# Side-chain replacements in a nanobody against a Post-SET domain-containing protein

The target was a Post-SET domain-containing protein from Solirubrobacterales, and the sequence used may represent a single domain of it. The modelled site was a largely helical surface bordered by loops.

Target sequence: MESRAERLALNEAAFRVANERAREWEERHQEMETELYLCECGDLSCPERIPLSREAYESVRSDSRRFFCAPGHQITDVETVIERHEHYVVVEKDPEVARLVTETDPRQP

Starting nanobody: QVQLQESGGGLVQPGGSLRLSCAASGSSISNYAMGWYRQPPGKQREWVATIIWIDTSIYADSVKGRFAISRDNAKNTVYLQMNDLKPEDTAVYYCNAVNRKSESWGQGTQVTVSS

Backbone model:
Amino acid sequence: MESRAERLALNEAAFRVANERAREWEERHQEMETELYLCECGDLSCPERIPLSREAYESVRSDSRRFFCAPGHQITDVETVIERHEHYVVVEKDPEVARLVTETDPRQP
Amino acid sequence: QVQLQESGGGLVQPGGSLRLSCAASGSSISNYAMGWYRQPPGKQREWVATIIWIDTSIYADSVKGRFAISRDNAKNTVYLQMNDLKPEDTAVYYCNAVNRKSESWGQGTQVTVSS
């Protein structure tokens, strides 16, 4: 529970919660579909908003270990790029932090 | 590099409350994810709570509903409000600041929950 990888994963998980809250608000109010999300790289100085379709966003959320970020924002010693797209990459956290990112996933009880 | 100093620990009875403070200097807390960790006697340090600059917070299951993390950017300080304290909450509590490039820890503050 003490590795830097675990602490960084918690940062990414907090941004996931922020994106989920924005998504839930939009669904309750039936306003425009959000296609811009906070970059989940966990860098608080990151200004990037990431264009994802609703389908692409839901695909990332289907696995608690998956996050998305601007190209080049991934931290390769603690996560693996599993998809590359024009405006974002999808990363999967290494197994050592799988419990943490699952435990903090708002879609997991 | 940010420097962190915790305060507010002490001895409290079960069911009681404490508020911990983490004063930061050298850099703004808005540049970091701020977190609380704790080390119970004879055990490894464990995560308690994290807050990011947009006031989104997440909690370990063992403290959810009882603890609340918050921040005050003007005072460059992070807080942990601990309610309904239990003997298993006894630990040294550490403040942590982390971003992609750096990480800092405070020295810790002792919380003891005992009847």
């Amino acid at each position: 529970m003490e590795s830097r990888a675990e602490r960084l994963a918690l940062n990414e998980a907090a941004f996931r919660v922020a994106n989920e809250r924005a998504r839930e608000w939009e669904e309750r109010h039936q306003e425009m579909e959000t296609e811009l999300y906070l970059c989940e790289c966990g860098d608080l100085s990151c200004p990037e908003r990431i264009p994802l379709s609703r389908e692409a966003y839901e695909s990332v959320r289907s696995d608690s270990r998956r996050f998305f970020c601007a190209p080049g924002h991934q931290i390769t010693d603690v996560e693996t790029v599993i998809e590359r797209h024009e405006h974002y990459v999808v990363v999967e956290k290494d197994p050592e932090v799988a419990r943490l990112v699952t435990e903090t996933d708002p879609r997991q009880p | 590099q940010v420097q962190l100093q915790e305060s507010g620990g002490g001895l409290v009875q079960p069911g009681g409350s404490l508020r911990l403070s983490c004063a930061a200097s050298g850099s703004s807390i808005s540049n970091y994810a701020m977190g609380w960790y704790r080390q119970p006697p004879g055990k490894q340090r464990e995560w308690v709570a994290t807050i990011i600059w947009i006031d989104t917070s997440i909690y370990a299951d063992s403290v959810k509903g009882r603890f609340a993390i918050s921040r005050d950017n003007a005072k460059n300080t992070v807080y942990l409000q601990m309610n309904d304290l239990k003997p298993e909450d006894t630990a040294v509590y550490y403040c942590n600041a982390v971003n992609r490039k750096s990480e800092s820890w405070g020295q810790g503050t002792q919380v003891t929950v005992s009847s």

Residues are numbered sequentially along each chain, without an antibody numbering scheme. All structures and binding effects here are predictions, and experiments might show otherwise. Each mutant was compared with its parent, the best design up to that point.

## 1. I52Q and V98Y

The calculation disfavored I52Q with V98Y. In the parent, Ile52 of CDR2 lay against a hydrophobic patch formed by target Ala14, Phe15 and Leu44, while Val98 of CDR3 only brushed target Arg4, Arg7, Leu8 and Asn11. The mutant could not be placed reliably, so its contacts were unknown. An amide may have suited the patch poorly, or the tyrosine may have lacked room.

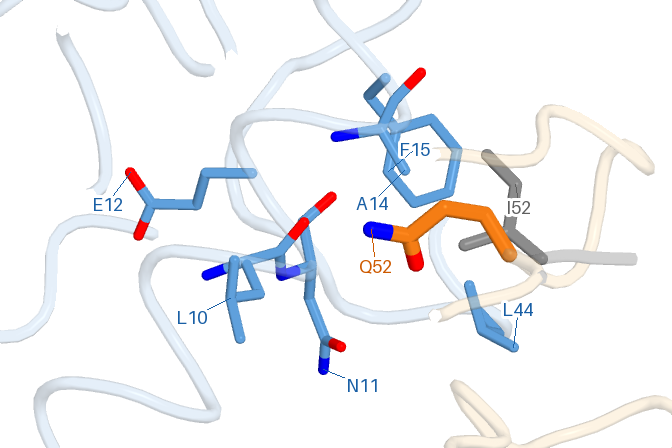
I52Q laid onto the parent's pose near target Ala14, Phe15 and Leu44, with the old side chain gray, the new one orange and target residues blue. Only one of the repeated predictions is pictured each time, with dashes for its possible hydrogen bonds; some don't hold up in repeat predictions, and the text doesn't count them.

## 2. T56V and K101Y

T56V with K101Y was favored by the calculation, and this mutant became the parent. In CDR2, Val56 kept the threonine's contacts with target Ala14, Val17 and Ala18, and a methyl in place of a hydroxyl plausibly suited those nonpolar neighbors. In CDR3, Lys101 had grazed target Arg4, and Tyr101 grazed both Arg4 and Asp43. Removing a positive charge near an arginine may also have helped, but the two effects could not be separated. Elsewhere, framework Arg45 stopped packing against target Glu2.

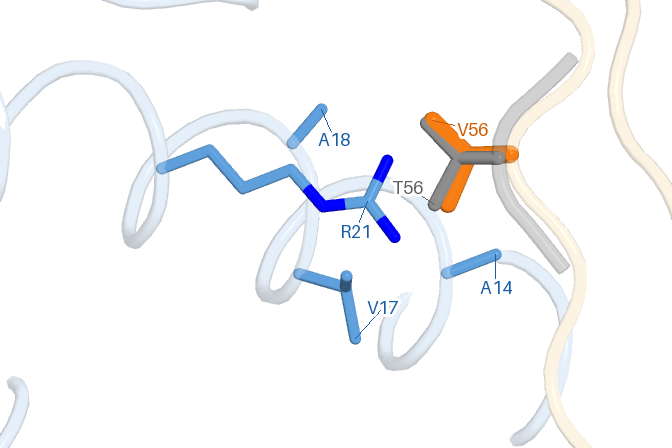
T56V beside target Ala14, Val17, Ala18 and Arg21.

## 3. R100H and E103W

The CDR3 replacements R100H and E103W were disfavored. Binder Arg100 had rested against target Asp43 and His73, hydrogen bonding to the His73 backbone and, through its own backbone, to target Arg4. Binder Glu103 had formed a salt bridge with target Arg7. No dependable pose emerged, but histidine lacks arginine's reach and tryptophan cannot form a salt bridge, so either could have been costly.

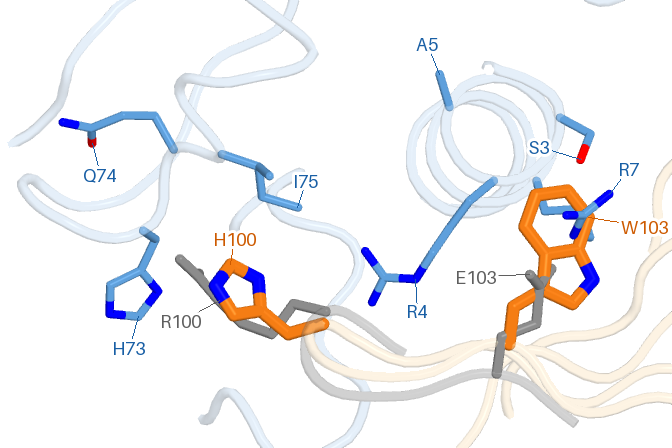
R100H and E103W superposed on the parent's pose, with target Arg4, Arg7, His73 and Ile75.

## 4. Y32W and E103Y

Combining Y32W with E103Y was strongly disfavored. Tyr32 in CDR1 had made only glancing contact with target Leu44, whereas binder Glu103 had both packed and paired with target Arg7. The mutant's position was uncertain. Losing the negative charge to an aromatic ring was again a plausible cause, although the larger residue at 32 may have contributed.

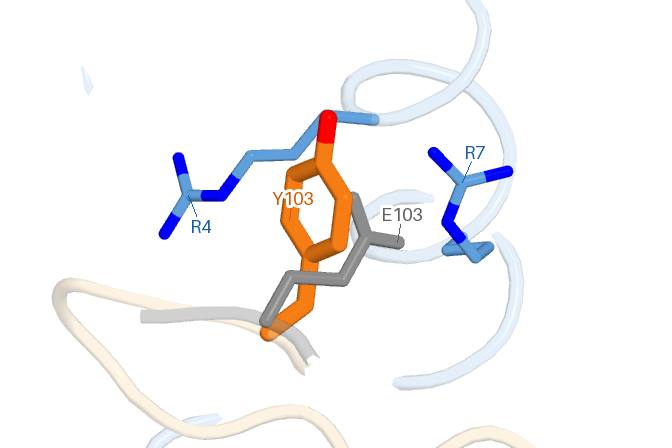
E103Y overlaid on the parent's pose beside target Arg4 and Arg7.

## 5. N31T and I58V

The mutant carrying N31T and I58V was disfavored by the calculation. Asn31 in CDR1 had scarcely reached target Leu44, but Ile58 in CDR2 had nestled among target Leu10, Ala13, Ala14 and Thr104. Valine is one carbon smaller and may have filled that space less well. This remained an inference, since the pose was unreliable and position 31 changed too.

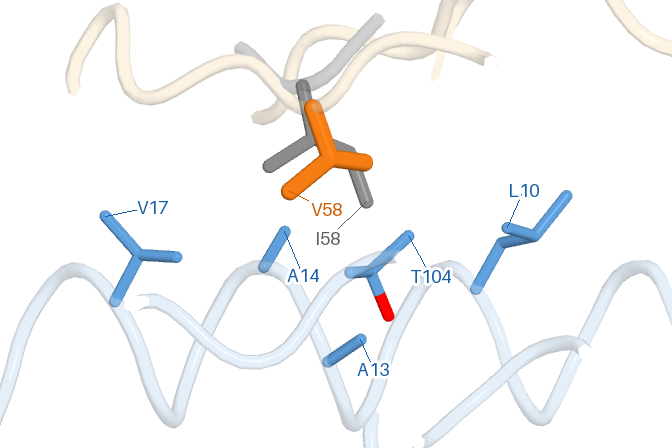
I58V among target Leu10, Ala13, Ala14 and Thr104.

## 6. R100I and E103D

The calculation strongly disfavored R100I with E103D. It gave no trustworthy arrangement of the complex. A short, branched hydrocarbon seemed a poor substitute for binder Arg100 against the polar target residues Asp43 and His73. Aspartate at binder position 103 retained, on a shorter side chain, the charge that had paired with target Arg7, making it the milder change chemically.

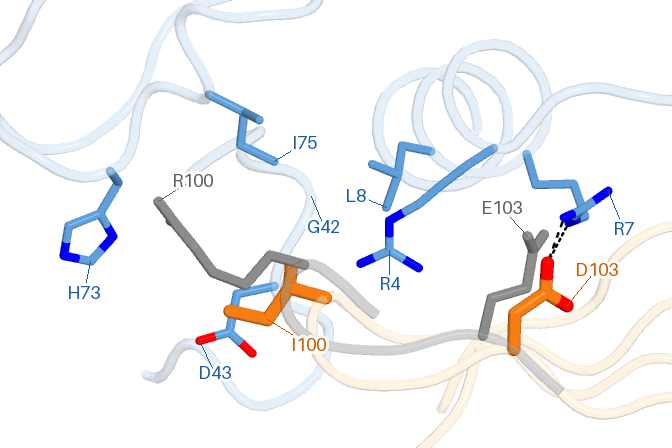
R100I and E103D with target Arg4, Arg7, Asp43, His73 and Ile75.

## 7. I58Y and N96R

I58Y together with N96R was strongly disfavored. Binder Ile58 had fitted against the target helix around Leu10 and Ala14, and Asn96 of CDR3 had lightly touched target Arg7. The new contacts could not be established. Tyrosine may have been too bulky for the isoleucine's place, and the added arginine may have been repelled by target Arg7.

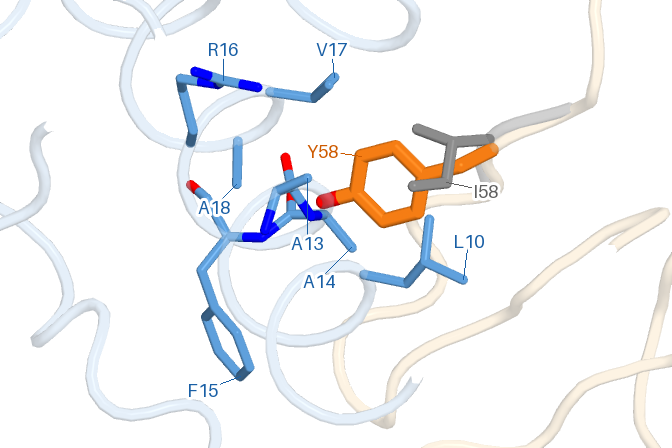
I58Y laid onto the parent's pose, with target Leu10, Ala13, Ala14 and Val17.

## 8. T50S

On its own, T50S was disfavored. Thr50 in CDR2 had made only marginal contact with target Leu10 and Asn11, and the serine mutant had no well-defined pose. Such light contacts did not explain the result. The threonine methyl may have helped support neighboring binder side chains.

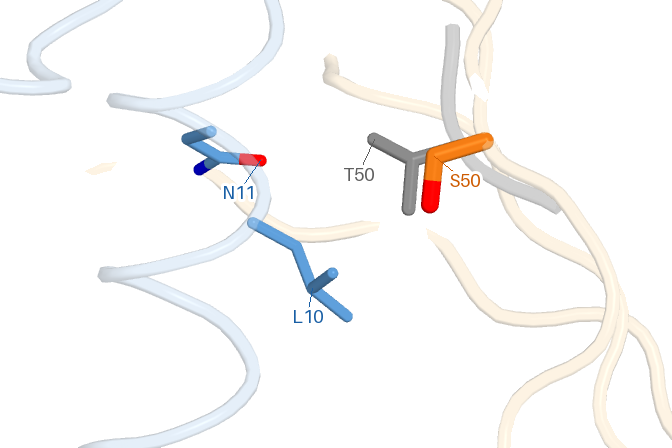
T50S near target Leu10 and Asn11.

## 9. T50G and N96R

Pairing T50G with N96R was strongly disfavored by the calculation. Both original residues had been at the fringe of contact, binder Thr50 near target Leu10 and Asn11, and binder Asn96 near target Arg7. The mutant's placement was unresolved. Glycine could have loosened the start of CDR2, and arginine again risked charge repulsion, though N96R was never tested alone.

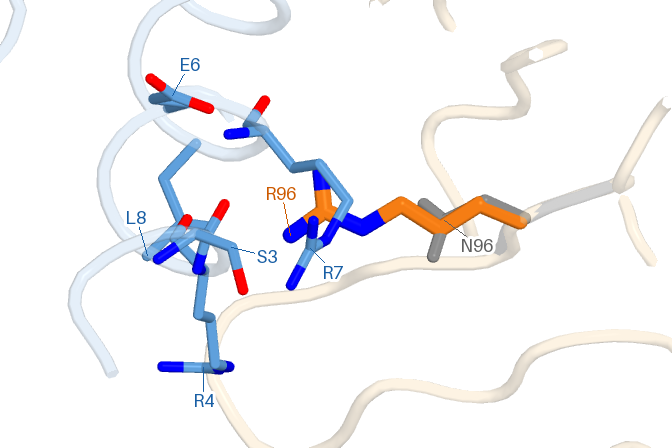
N96R superposed on the parent's pose near target Arg4, Glu6 and Arg7.

## 10. I52E and V98P

The replacements I52E and V98P were strongly disfavored. No reliable complex was obtained, but in the parent's geometry a carboxylate at 52 would have faced the nonpolar target residues Ala14, Phe15 and Leu44. Binder Val98 had contributed little direct contact, yet proline there could have distorted the CDR3 backbone.

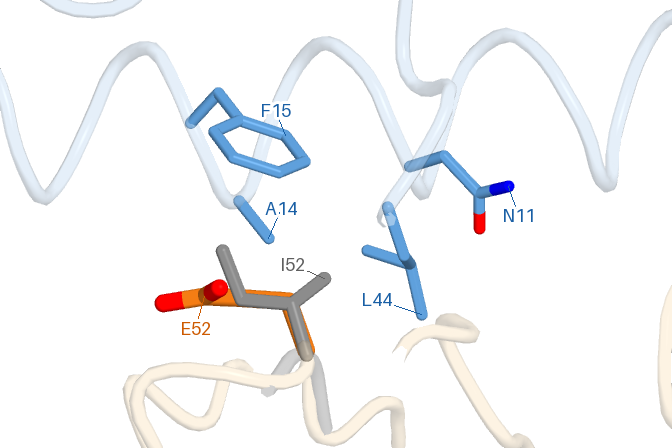
I52E overlaid on the parent's pose, with target Asn11, Ala14, Phe15 and Leu44.

## 11. I52E and R100Y

The calculation strongly disfavored I52E with R100Y. This mutant, also without a dependable pose, altered both the isoleucine on the target's Phe15 patch and the arginine that reached target Asp43 and His73. The cost of burying a charge would fit both I52E mutants, although losing binder Arg100 could also have accounted for this one.

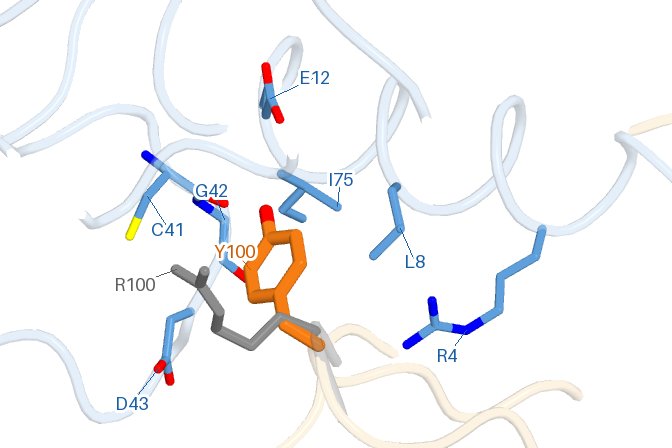
R100Y laid onto the parent's pose near target Arg4, Asp43 and Ile75.

## 12. N99M and E103Q

N99M with E103Q, both in CDR3, was strongly disfavored. Binder Asn99 had hydrogen bonded to target Arg4 through its backbone, which methionine could in principle also do. Glutamine at binder position 103 kept glutamate's shape but lacked the charge for the salt bridge to target Arg7. That loss was a reasonable suspect, but the uncertain pose and paired replacements left the cause open.

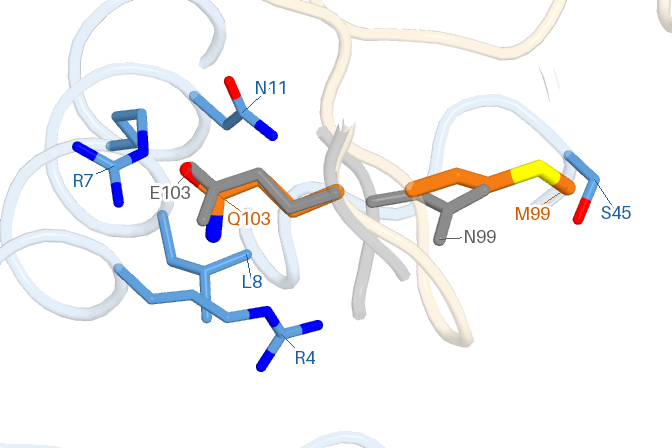
E103Q and N99M superposed on the parent's pose, with target Arg4, Arg7, Leu8 and Asn11.

## 13. W53M

W53M alone was strongly favored by the calculation and was carried forward. Trp53 in CDR2 had packed against target Leu44 and hydrogen bonded to its backbone, whereas Met53 only skimmed target Phe15 and Leu38. Nearby, binder Asp55 gained a backbone hydrogen bond to target Arg21, and binder Val56 lost its packing against target Ala14.

The contacts at position 53 did not explain so large a gain. Exchanging a rigid indole for a smaller, flexible side chain may have let CDR2 settle more comfortably.

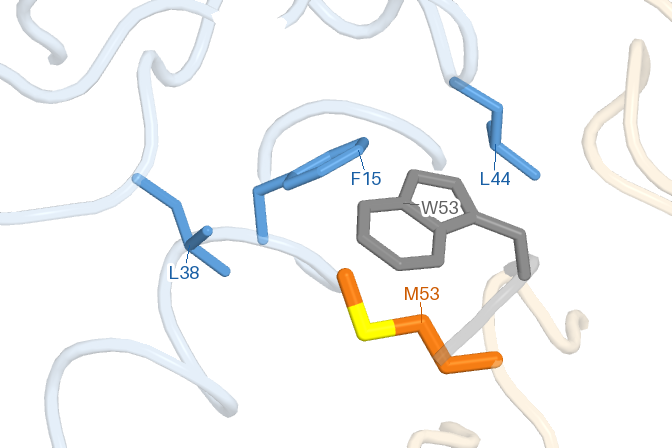
W53M beside target Phe15, Leu38 and Leu44.

## 14. I58S

The single replacement I58S was strongly disfavored. It removed the hydrocarbon that had lain against target Leu10, Ala13, Ala14 and Thr104, and the nanobody could no longer be placed with confidence. Here the effect belonged to position 58 alone. Taken with the valine and tyrosine mutants, it suggested a need for a nonpolar side chain of about isoleucine's size.

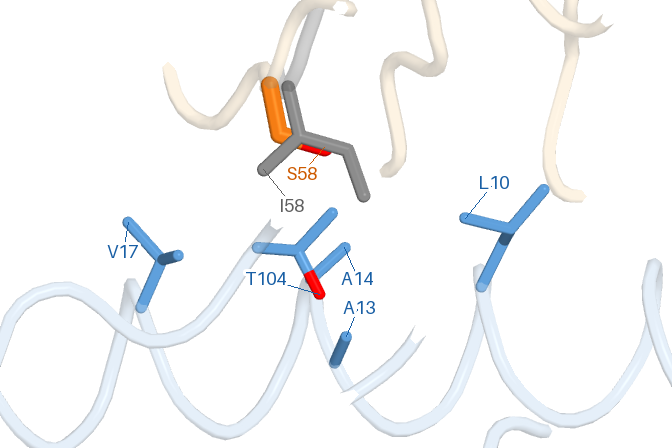
I58S with target Leu10, Ala13, Ala14 and Thr104.

## 15. T50W and S102Y

The calculation strongly disfavored T50W with S102Y. Binder Thr50 had just reached target Leu10 and Asn11, and Ser102 of CDR3 had brushed target Arg4. The mutant gave no clear pose, and either ring may have crowded the interface. A light contact does not necessarily mean there is room for more.

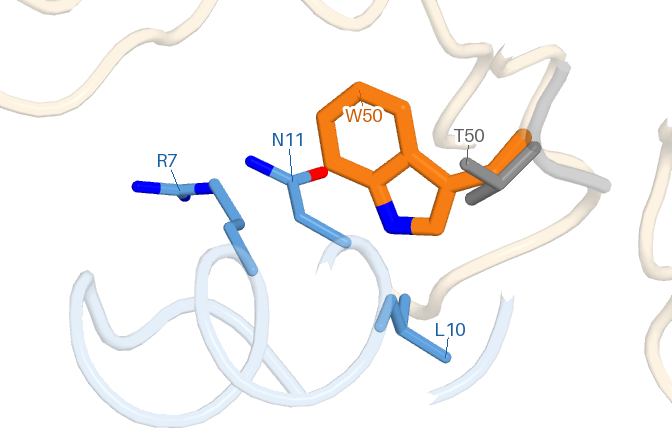
T50W near target Arg7, Leu10 and Asn11.

## 16. V98N and E103D

V98N with E103D was favored, and the mutant became the parent. Binder Val98 had merely grazed target Arg4, Leu8 and Asn11, but Asn98 packed against target Arg7 and hydrogen bonded to target Asn11. A small amide plausibly suited these polar neighbors. Binder Asp103 preserved the glutamate's packing and salt bridge with target Arg7.

Neither replacement could be credited alone. Still, aspartate was acceptable here, which pointed toward R100I as the likelier problem in mutant 6, although the parents differed.

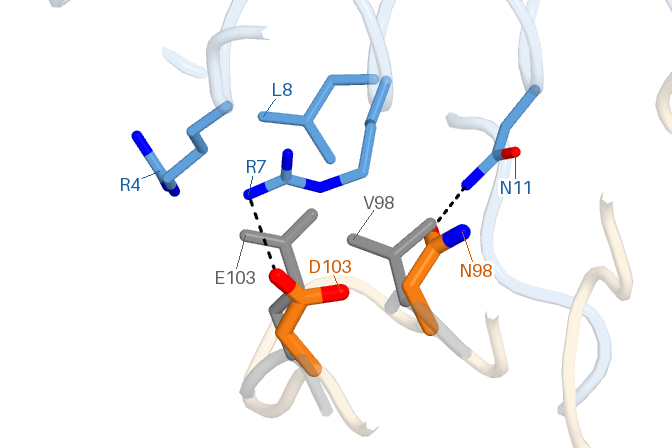
E103D and V98N with target Arg4, Arg7, Leu8 and Asn11.

## 17. M34L and M53N

M34L with M53N was neither favored nor disfavored, so the parent was retained. Position 34 in CDR1 made no persistent target contact with either side chain. In this parent Met53 lay against target Leu44, and Asn53 kept that contact while adding a hydrogen bond to the Leu44 backbone. Tryptophan had made such a bond too, so reduced bulk seemed more important here than hydrogen bonding.

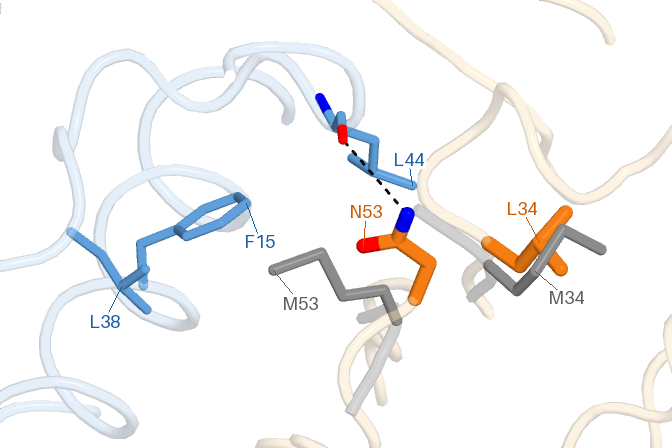
M53N and M34L, shown with target Phe15, Leu38 and Leu44.

## The resulting design

Mutant 16 was the best design overall, carrying W53M, T56V, V98N, K101Y and E103D. The calculation strongly favored it over the starting nanobody, and its interface was predicted with confidence.

Final sequence: QVQLQESGGGLVQPGGSLRLSCAASGSSISNYAMGWYRQPPGKQREWVATIIMIDVSIYADSVKGRFAISRDNAKNTVYLQMNDLKPEDTAVYYCNANNRYSDSWGQGTQVTVSS

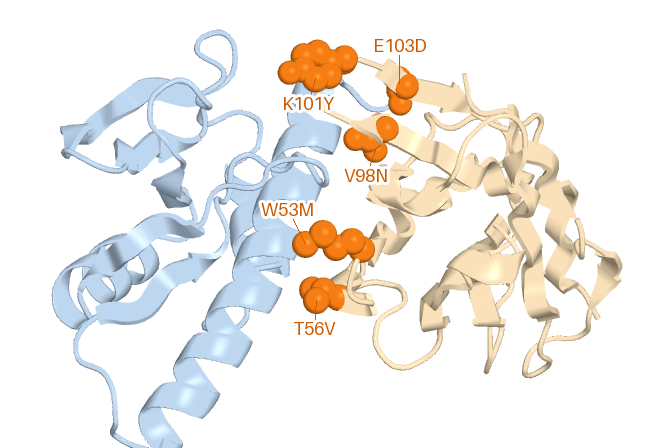
The whole final complex, with the target pale blue, the binder pale orange and side chains that differ from the start as orange spheres.

## What the predictions favored against this target

Along the nonpolar part of the site, the predictions favored aliphatic side chains in CDR2. Binder Ile52 covered target Ala14, Phe15 and Leu44, binder Val56 met target Val17 and Ala18, and binder Ile58 fitted among target Leu10, Ala13, Ala14 and Thr104. At binder position 53, methionine was preferred to tryptophan, and asparagine appeared comparable to methionine. Framework Trp47, never varied, added packing against target Leu10, Leu100 and Thr104.

At the polar part, they favored complementary groups in CDR3: an acid at 103 for target Arg7, a small amide at 98 for target Asn11, and arginine at 100 for the target loops bearing Asp43, His73 and Ile75. Framework Tyr37 and Trp105, also unvaried, flanked target Arg7.

The clearest things to avoid in the binder were serine at 50 or 58 and tryptophan at 53. Paired replacements argued more tentatively against polar residues at 52, valine or tyrosine at 58, glycine or tryptophan at 50, arginine at 96, tyrosine or proline at 98, and giving up either Arg100 or the negative charge at 103.